# Fitting a nanobody to the helices of ribosomal protein uS15

A helical surface that mixes leucine and valine with lysine, arginine and asparagine poses a double problem: a binder must cover the greasy patches without stranding the polar groups beside them. This nanobody design faced such a site on uS15, a protein of the bacterial small ribosomal subunit.

Target: MTKKAEELKMHEKDTGSSEVQIALLTGKIETLSAHIKQFKKDKHSSVGLLRAVNRRKKLLEYLKKNKFDSYKNVLTQLNLRK

Starting nanobody: QVQLVESGGGLVQAGGSLRLSCAASGNIFDILLMGWYRQTPGSQRELVATINVVEGRFAGNTNYVDSVKGRFTISGDNAKNTVYLQMSSLKPEDTAVYYCNLLAVDRRRDKLINYWGQGTQVTVSS

Folding the sequences together gives this model.
């Protein structure tokens, strides 16, 4: 029960902060992926990138299921950051 | 898996323009990045431009090597799963083989995978 209670509590408190975390993770992913050629033999860089991608995916899945308007808004904001 | 089809290379006079295209097909989910690299004989492959992908859509963030900023523009077409490199004000120094690159996540193995095109020659004459 502890893990389910924590997951529910996290979902209740993720409003707004999920959007911020997604934006921060996107910046991190952009930085790490831009240097992937230089880090092909550096397993630590690949692990960091994968962790950031997986965390962002979980947050996006949460928004998509629970706060779809927020999900759409986040994707629009990511496209507008040009 | 993923296949990359490149087009648009060729011979052009200095100051001219070319547009490279790279269409991606196959399992397109979990793509993080598409972009262009270039290579001259005797040198390592150099990053030219990248565009990020989020949830199967080309995101707004792009990166360029300093030598092409203001001259090259990378863009994407979500409907065609295609990335473009618009090259303007071409210089002889831009002569190279240009490679399309796609970085993806293999979620079964939790690993990064690079896919590369076969390359297209761009030759800029003085």
């Amino acid at each position: 029960m502890t893990k389910k209670a924590e997951e529910l509590k996290m979902h209740e408190k993720d409003t707004g902060s999920s959007e911020v975390q997604i934006a921060l993770l996107t910046g991190k992913i952009e930085t790490l992926s831009a240097h992937i050629k230089q880090f092909k033999k550096d397993k630590h860089s690949s692990v960091g990138l994968l962790r950031a991608v997986n965390r962002r995916k979980k947050l996006l899945e949460y928004l998509k299921k629970n706060k779809f308007d927020s999900y759409k808004n986040v994707l629009t904001q990511l496209n507008l950051r040009k | 898996q993923v296949q990359l089809v490149e087009s648009g290379g060729g011979l052009v006079q200095a100051g001219g323009s070319l547009r490279l295209s790279c269409a991606a097909s196959g399992n397109i989910f979990d793509i993080l990045l598409m972009g262009w690299y270039r290579q001259t004989p005797g040198s390592q492959r150099e990053l030219v431009a990248t565009i990020n992908v989020v949830e199967g859509r080309f995101a707004g963030n792009t990166n360029y090597v300093d030598s092409v900023k203001g001259r090259f523009t990378i863009s994407g077409d979500n409907a065609k799963n295609t990335v473009y490199l618009q090259m303007s004000s071409l210089k002889p120094e831009d002569t190279a083989v240009y490679y399309c690159n796609l970085l993806a996540v293999d979620r079964r193995r939790d690993k990064l995978i690079n896919y590369w095109g076969q390359g297209t020659q761009v030759t800029v004459s003085s």

All structures and binding effects here were computed, not measured. Numbering runs sequentially along each chain, not by an antibody scheme. Each variant was built on the baseline, the best design so far, and compared with it.

## Val54 to glutamate

With glutamate in place of the binder's Val54, the nanobody was predicted to bind far more weakly. This CDR2 valine had rested against the target's Arg56 and Leu78, and the variant found no reliable pose. Even with arginine nearby, burying a charge beside leucine was probably costly.

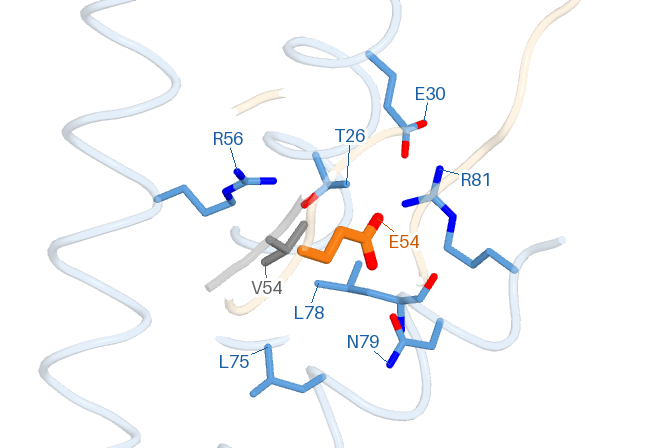
Glutamate in place of Val54, laid onto the baseline pose near the target's Arg56 and Leu78, with the old side chain gray, the new one orange and target residues blue. The close-ups each come from a single predicted structure, whose polar contacts are dashed; only those that persist from model to model count as bonds in the text.

## Leu112 to tyrosine

Tyrosine in place of Leu112, in CDR3, brought a large predicted loss. The leucine had nestled against the target's Ser46, Leu49 and Leu50. No convincing complex emerged, perhaps because the longer, rigid ring fitted that patch poorly.

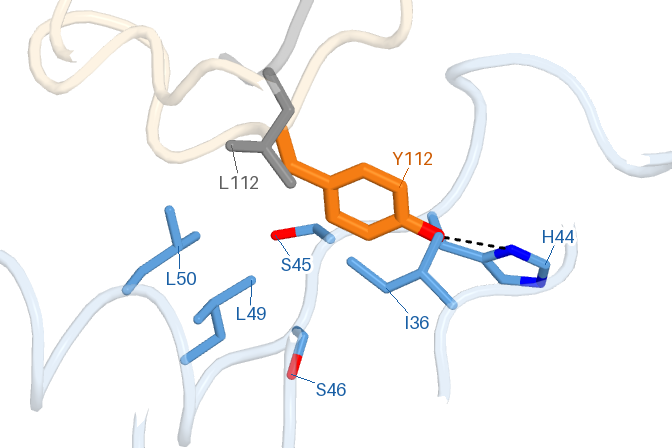
Tyrosine in place of Leu112, with the target's Ser46, Leu49 and Leu50.

## Val53 to alanine, Glu55 to proline

Alanine in place of the binder's Val53 and proline in place of Glu55 made binding much less likely, by the model. Val53 had only grazed the target's Arg56. Its CDR2 neighbor Glu55 had formed a salt bridge with the target's Lys57, hydrogen-bonded to Tyr71 and leaned on Leu60 and Leu75. Proline can make neither polar bond, a plausible but unisolated cause of the uncertain pose.

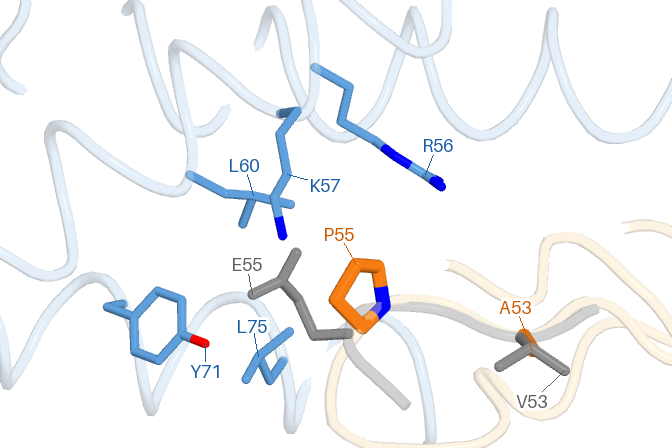
Alanine in place of Val53 and proline in place of Glu55, laid onto the baseline pose near the target's Arg56, Lys57 and Tyr71.

## Glu55 to tryptophan

Tryptophan in place of Glu55 also gave a large predicted loss. The model could not place this variant reliably, suggesting that extra hydrophobic surface could not replace a carboxylate paired with the target's Lys57 and Tyr71.

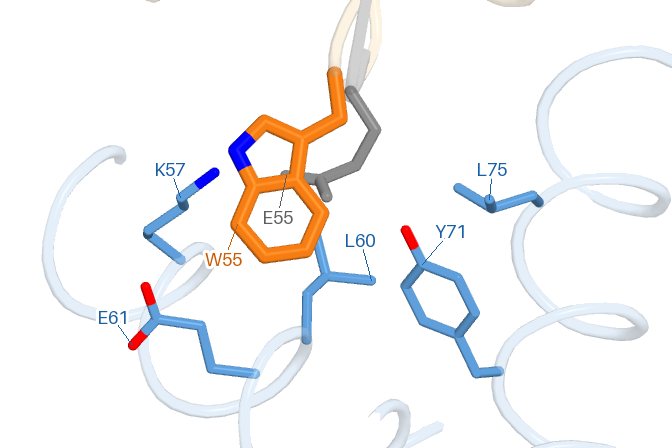
Tryptophan in place of Glu55, laid onto the baseline pose near the target's Lys57, Leu60 and Tyr71.

## Glu55 to leucine, Asp110 to glycine

Predicted binding fell sharply with leucine in place of Glu55 and glycine in place of Asp110. The pair removed both Glu55's carboxylate and the CDR3 aspartate that had hydrogen-bonded to the target's Asn54. Either change might explain the lack of a settled pose.

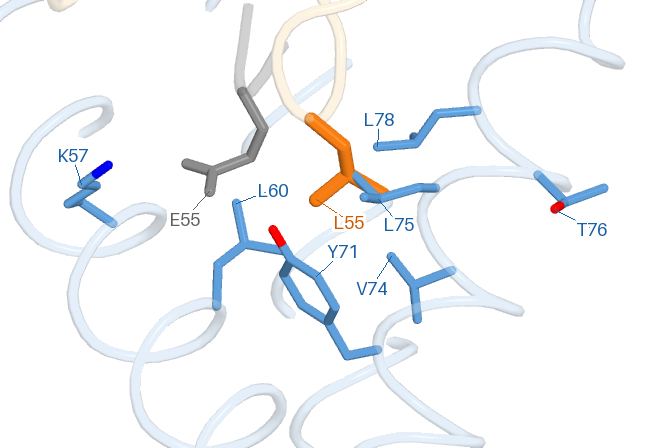
Leucine in place of Glu55, laid onto the baseline pose near the target's Lys57, Tyr71 and Leu75.

## Asp110 to threonine

Threonine in place of Asp110 left the nanobody far less likely to bind, by the model, and without a dependable pose. Aspartate had reached the target's Asn54. Threonine can also hydrogen-bond, so its missing charge or branched shape may have mattered.

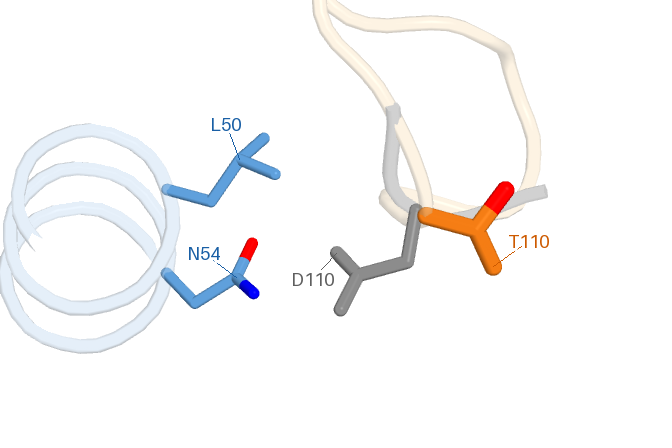
Threonine in place of Asp110, laid onto the baseline pose near the target's Leu50 and Asn54.

## Leu32 to methionine

Methionine in place of the binder's Leu32 produced a large predicted loss. This CDR1 leucine had lain against the target's Val53, whereas the variant's position was uncertain. Both side chains are hydrophobic, and the contacts did not explain so large an effect.

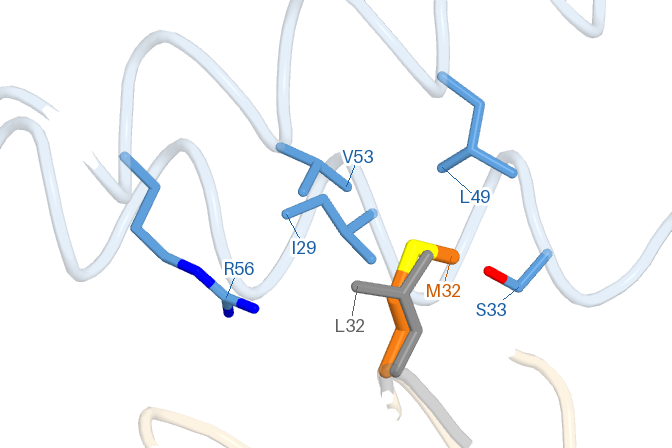
Methionine in place of Leu32, with the target's Leu49, Val53 and Arg56.

## Asp110 and Leu112 to valine

A variant with valine in place of both Asp110 and Leu112 was predicted to bind much more weakly, with no clear pose. One valine could not bond to the target's Asn54, and the other offered less reach toward Leu49 and Leu50. Their effects could not be separated.

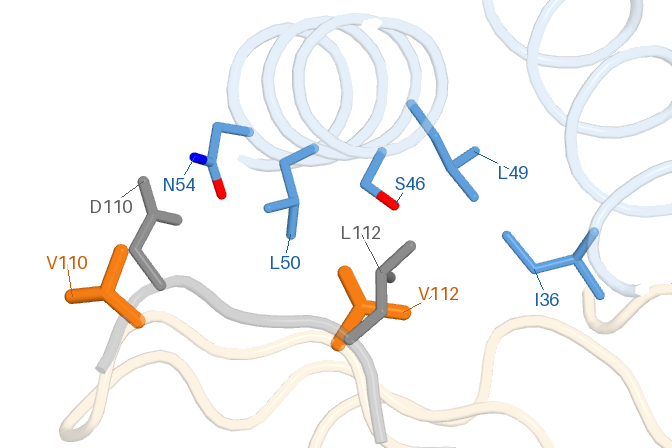
Valine in place of Asp110 and Leu112, laid onto the baseline pose near the target's Leu49, Leu50 and Asn54.

## Leu112 to alanine

Alanine in place of Leu112 caused another large predicted loss and left the pose unresolved. A methyl group probably covered too little of the target's Leu49 and Leu50. Together with the tyrosine result, this suggested a patch sensitive to size.

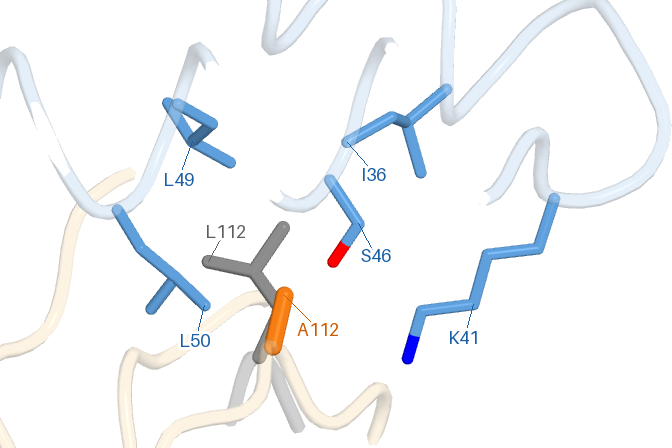
Alanine in place of Leu112, with the target's Ser46, Leu49 and Leu50.

## Leu33 to arginine, Glu55 to alanine

Arginine in place of Leu33 and alanine in place of Glu55 made binding less likely, by the model. The nanobody adopted a different pose. Position 33, in CDR1, traded packing on the target's Ser33 for a hydrogen bond to the backbone of Gln77. Ala55 merely brushed the target's Thr31, with the salt bridge gone.

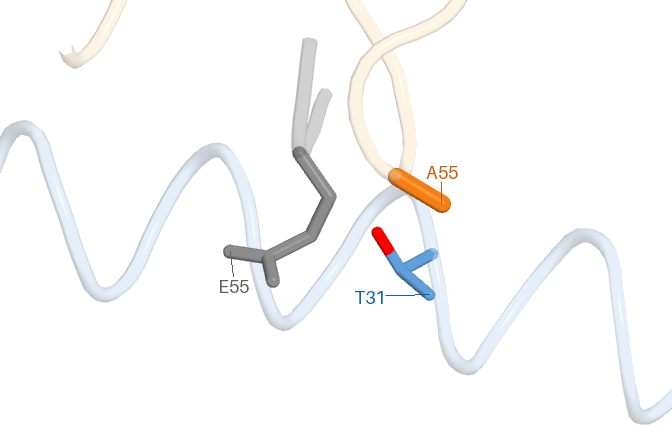
Alanine in place of Glu55 near the target's Thr31, with the old binder laid onto the new pose.

## Leu33 to proline, Phe58 to tyrosine

Proline in place of Leu33 and tyrosine in place of Phe58 gave a predicted loss. Proline kept contact with the target's Ser33, added Ile29 and made a backbone hydrogen bond to Lys37. Position 58 still only skimmed the target's Asn79.

The binder's Asn52 gained a hydrogen bond to Glu30, but Glu55 lost its salt bridge and Gly60 its backbone bond to Leu78. The binder's Arg107 also came near the target's like-charged Lys57. These costs may have outweighed the gains.

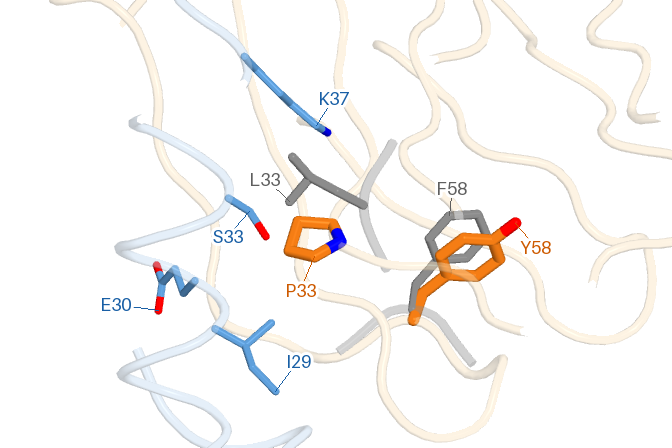
Proline in place of Leu33 and tyrosine in place of Phe58, with the target's Ile29, Ser33 and Lys37.

## Val54 to isoleucine

With isoleucine in place of Val54, the nanobody was predicted to bind more tightly, and this became the baseline. Isoleucine touched the same target residues, Arg56 and Leu78, and its extra carbon may have filled the space better while staying nonpolar. The gain came although the binder's Tyr37 left the target's Lys37 and Gly60 lost its backbone bond to Leu78.

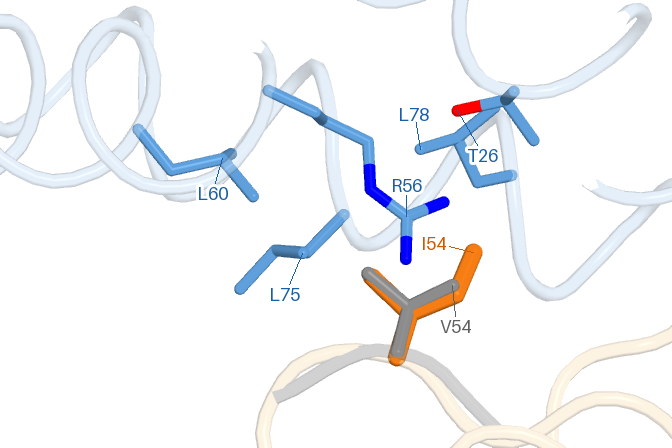
Isoleucine in place of Val54, with the target's Arg56, Leu75 and Leu78.

## Leu103 to threonine, Leu112 to lysine

Threonine in place of Leu103 and lysine in place of Leu112 led to a steep predicted loss and no trustworthy pose. Leu103, in CDR3, had made only glancing contact with the target's Ser33 and Leu49. Putting a charge against the target's Leu49 and Leu50 seemed the likelier problem, though lysine was never tested alone.

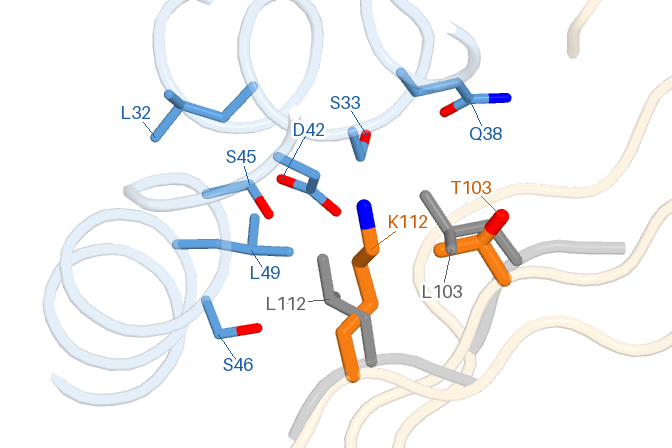
Threonine in place of Leu103 and lysine in place of Leu112, with the target's Ser33, Ser46 and Leu49.

## Leu33 to arginine, Glu55 to aspartate

Binding was much less likely, by the model, with arginine in place of Leu33 and aspartate in place of Glu55. The pose shifted, Arg33 again bonded to the target's Gln77 backbone, and Asp55 held no lasting contact. Aspartate may have been too short to bridge Lys57 and Tyr71, but the arginine could also have driven the move.

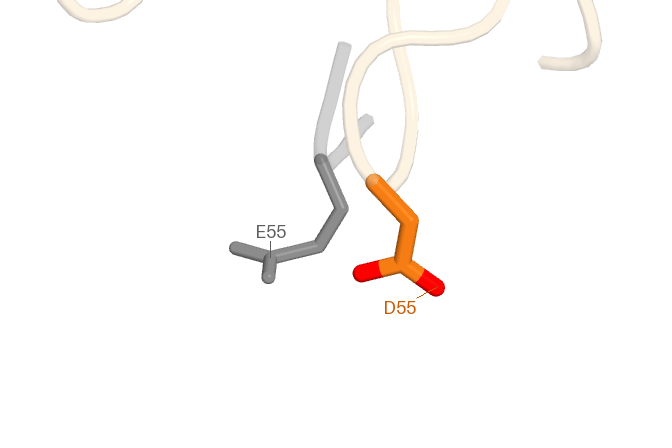
Aspartate in place of Glu55, with the old binder laid onto the new pose and no target residue close enough to draw.

## Leu103 to isoleucine, Asp110 to glutamate

Isoleucine in place of Leu103 and glutamate in place of Asp110 delivered a predicted gain, and both joined Ile54 in the baseline. Ile103 made no persistent contact, and Glu110 only grazed the target's Leu50.

Instead, the binder's Arg109 took over the target's Asn54, with hydrogen bonds that included one from its backbone, and packed against Lys57. This rearrangement may have offset the loss of the binder's Asn61 bond to Glu30 and of its Arg107 and Leu112 contacts with Lys57 and Ser46, respectively. Neither mutation could be credited alone.

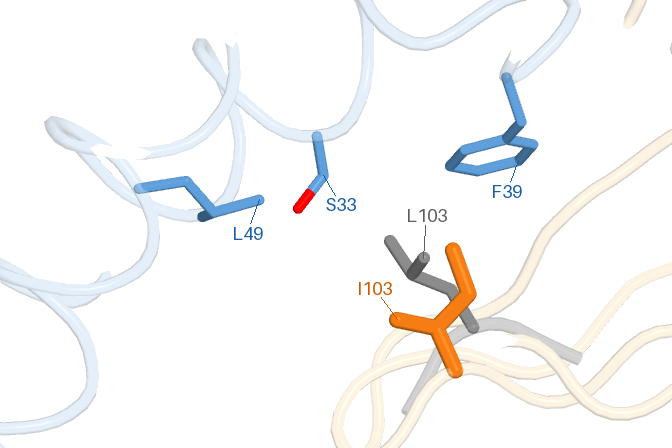
Isoleucine in place of Leu103, with the target's Ser33, Phe39 and Leu49.

## Leu33 to tryptophan

Tryptophan in place of Leu33 left predicted binding about the same and was not kept. Where leucine had by now only skimmed the target's Ser33, the ring covered Ser33, Ile36, Lys37 and Leu49. New hydrogen bonds reached the target's Lys37 and Glu30. However, the binder's Leu32 left Leu49, Asn52 left Ser33 and Ile54 left Arg56, so the changes apparently canceled.

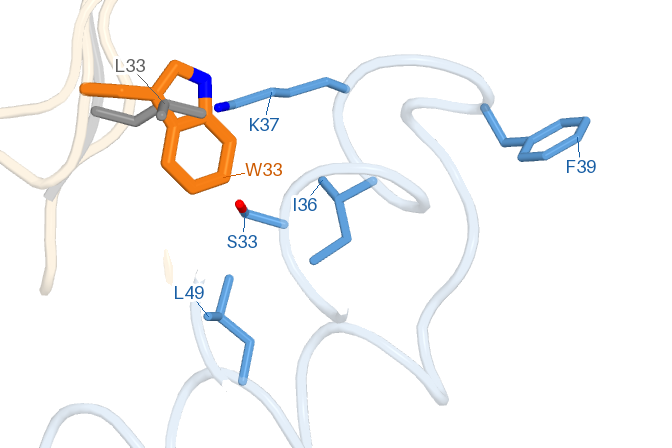
Tryptophan in place of Leu33, with the target's Ser33, Ile36, Lys37 and Leu49.

## The final design

The best design carried Ile54, Ile103 and Glu110. It was predicted to bind far more tightly than the start, though its modelled interface was only moderately certain.

Final nanobody: QVQLVESGGGLVQAGGSLRLSCAASGNIFDILLMGWYRQTPGSQRELVATINVIEGRFAGNTNYVDSVKGRFTISGDNAKNTVYLQMSSLKPEDTAVYYCNLIAVDRRREKLINYWGQGTQVTVSS

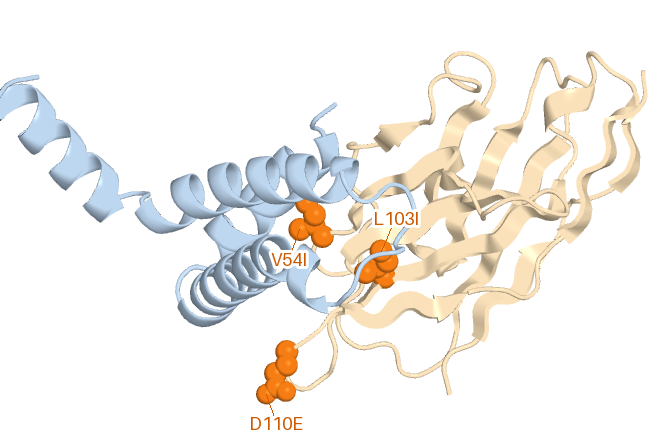
The final complex, with the target pale blue, the binder pale orange and the mutated side chains as orange spheres.

## What this target wants

The predictions favored a nonpolar side chain at binder position 54, preferably isoleucine, against the target's Arg56 and Leu78, and glutamate at 55 to engage Lys57 and Tyr71. They favored leucine at binder positions 32 and 112, covering the target's Val53 and Leu49. An acidic residue at 110 fared best, with the binder's Arg109 ultimately bonding to the target's Asn54.

They argued against a charge at position 54, replacing Glu55, or making Leu112 smaller, aromatic or charged. Extra bulk at binder position 33 brought no predicted advantage. The gains came from conservative mutations that preserved each side chain's chemistry while adjusting its shape or reach.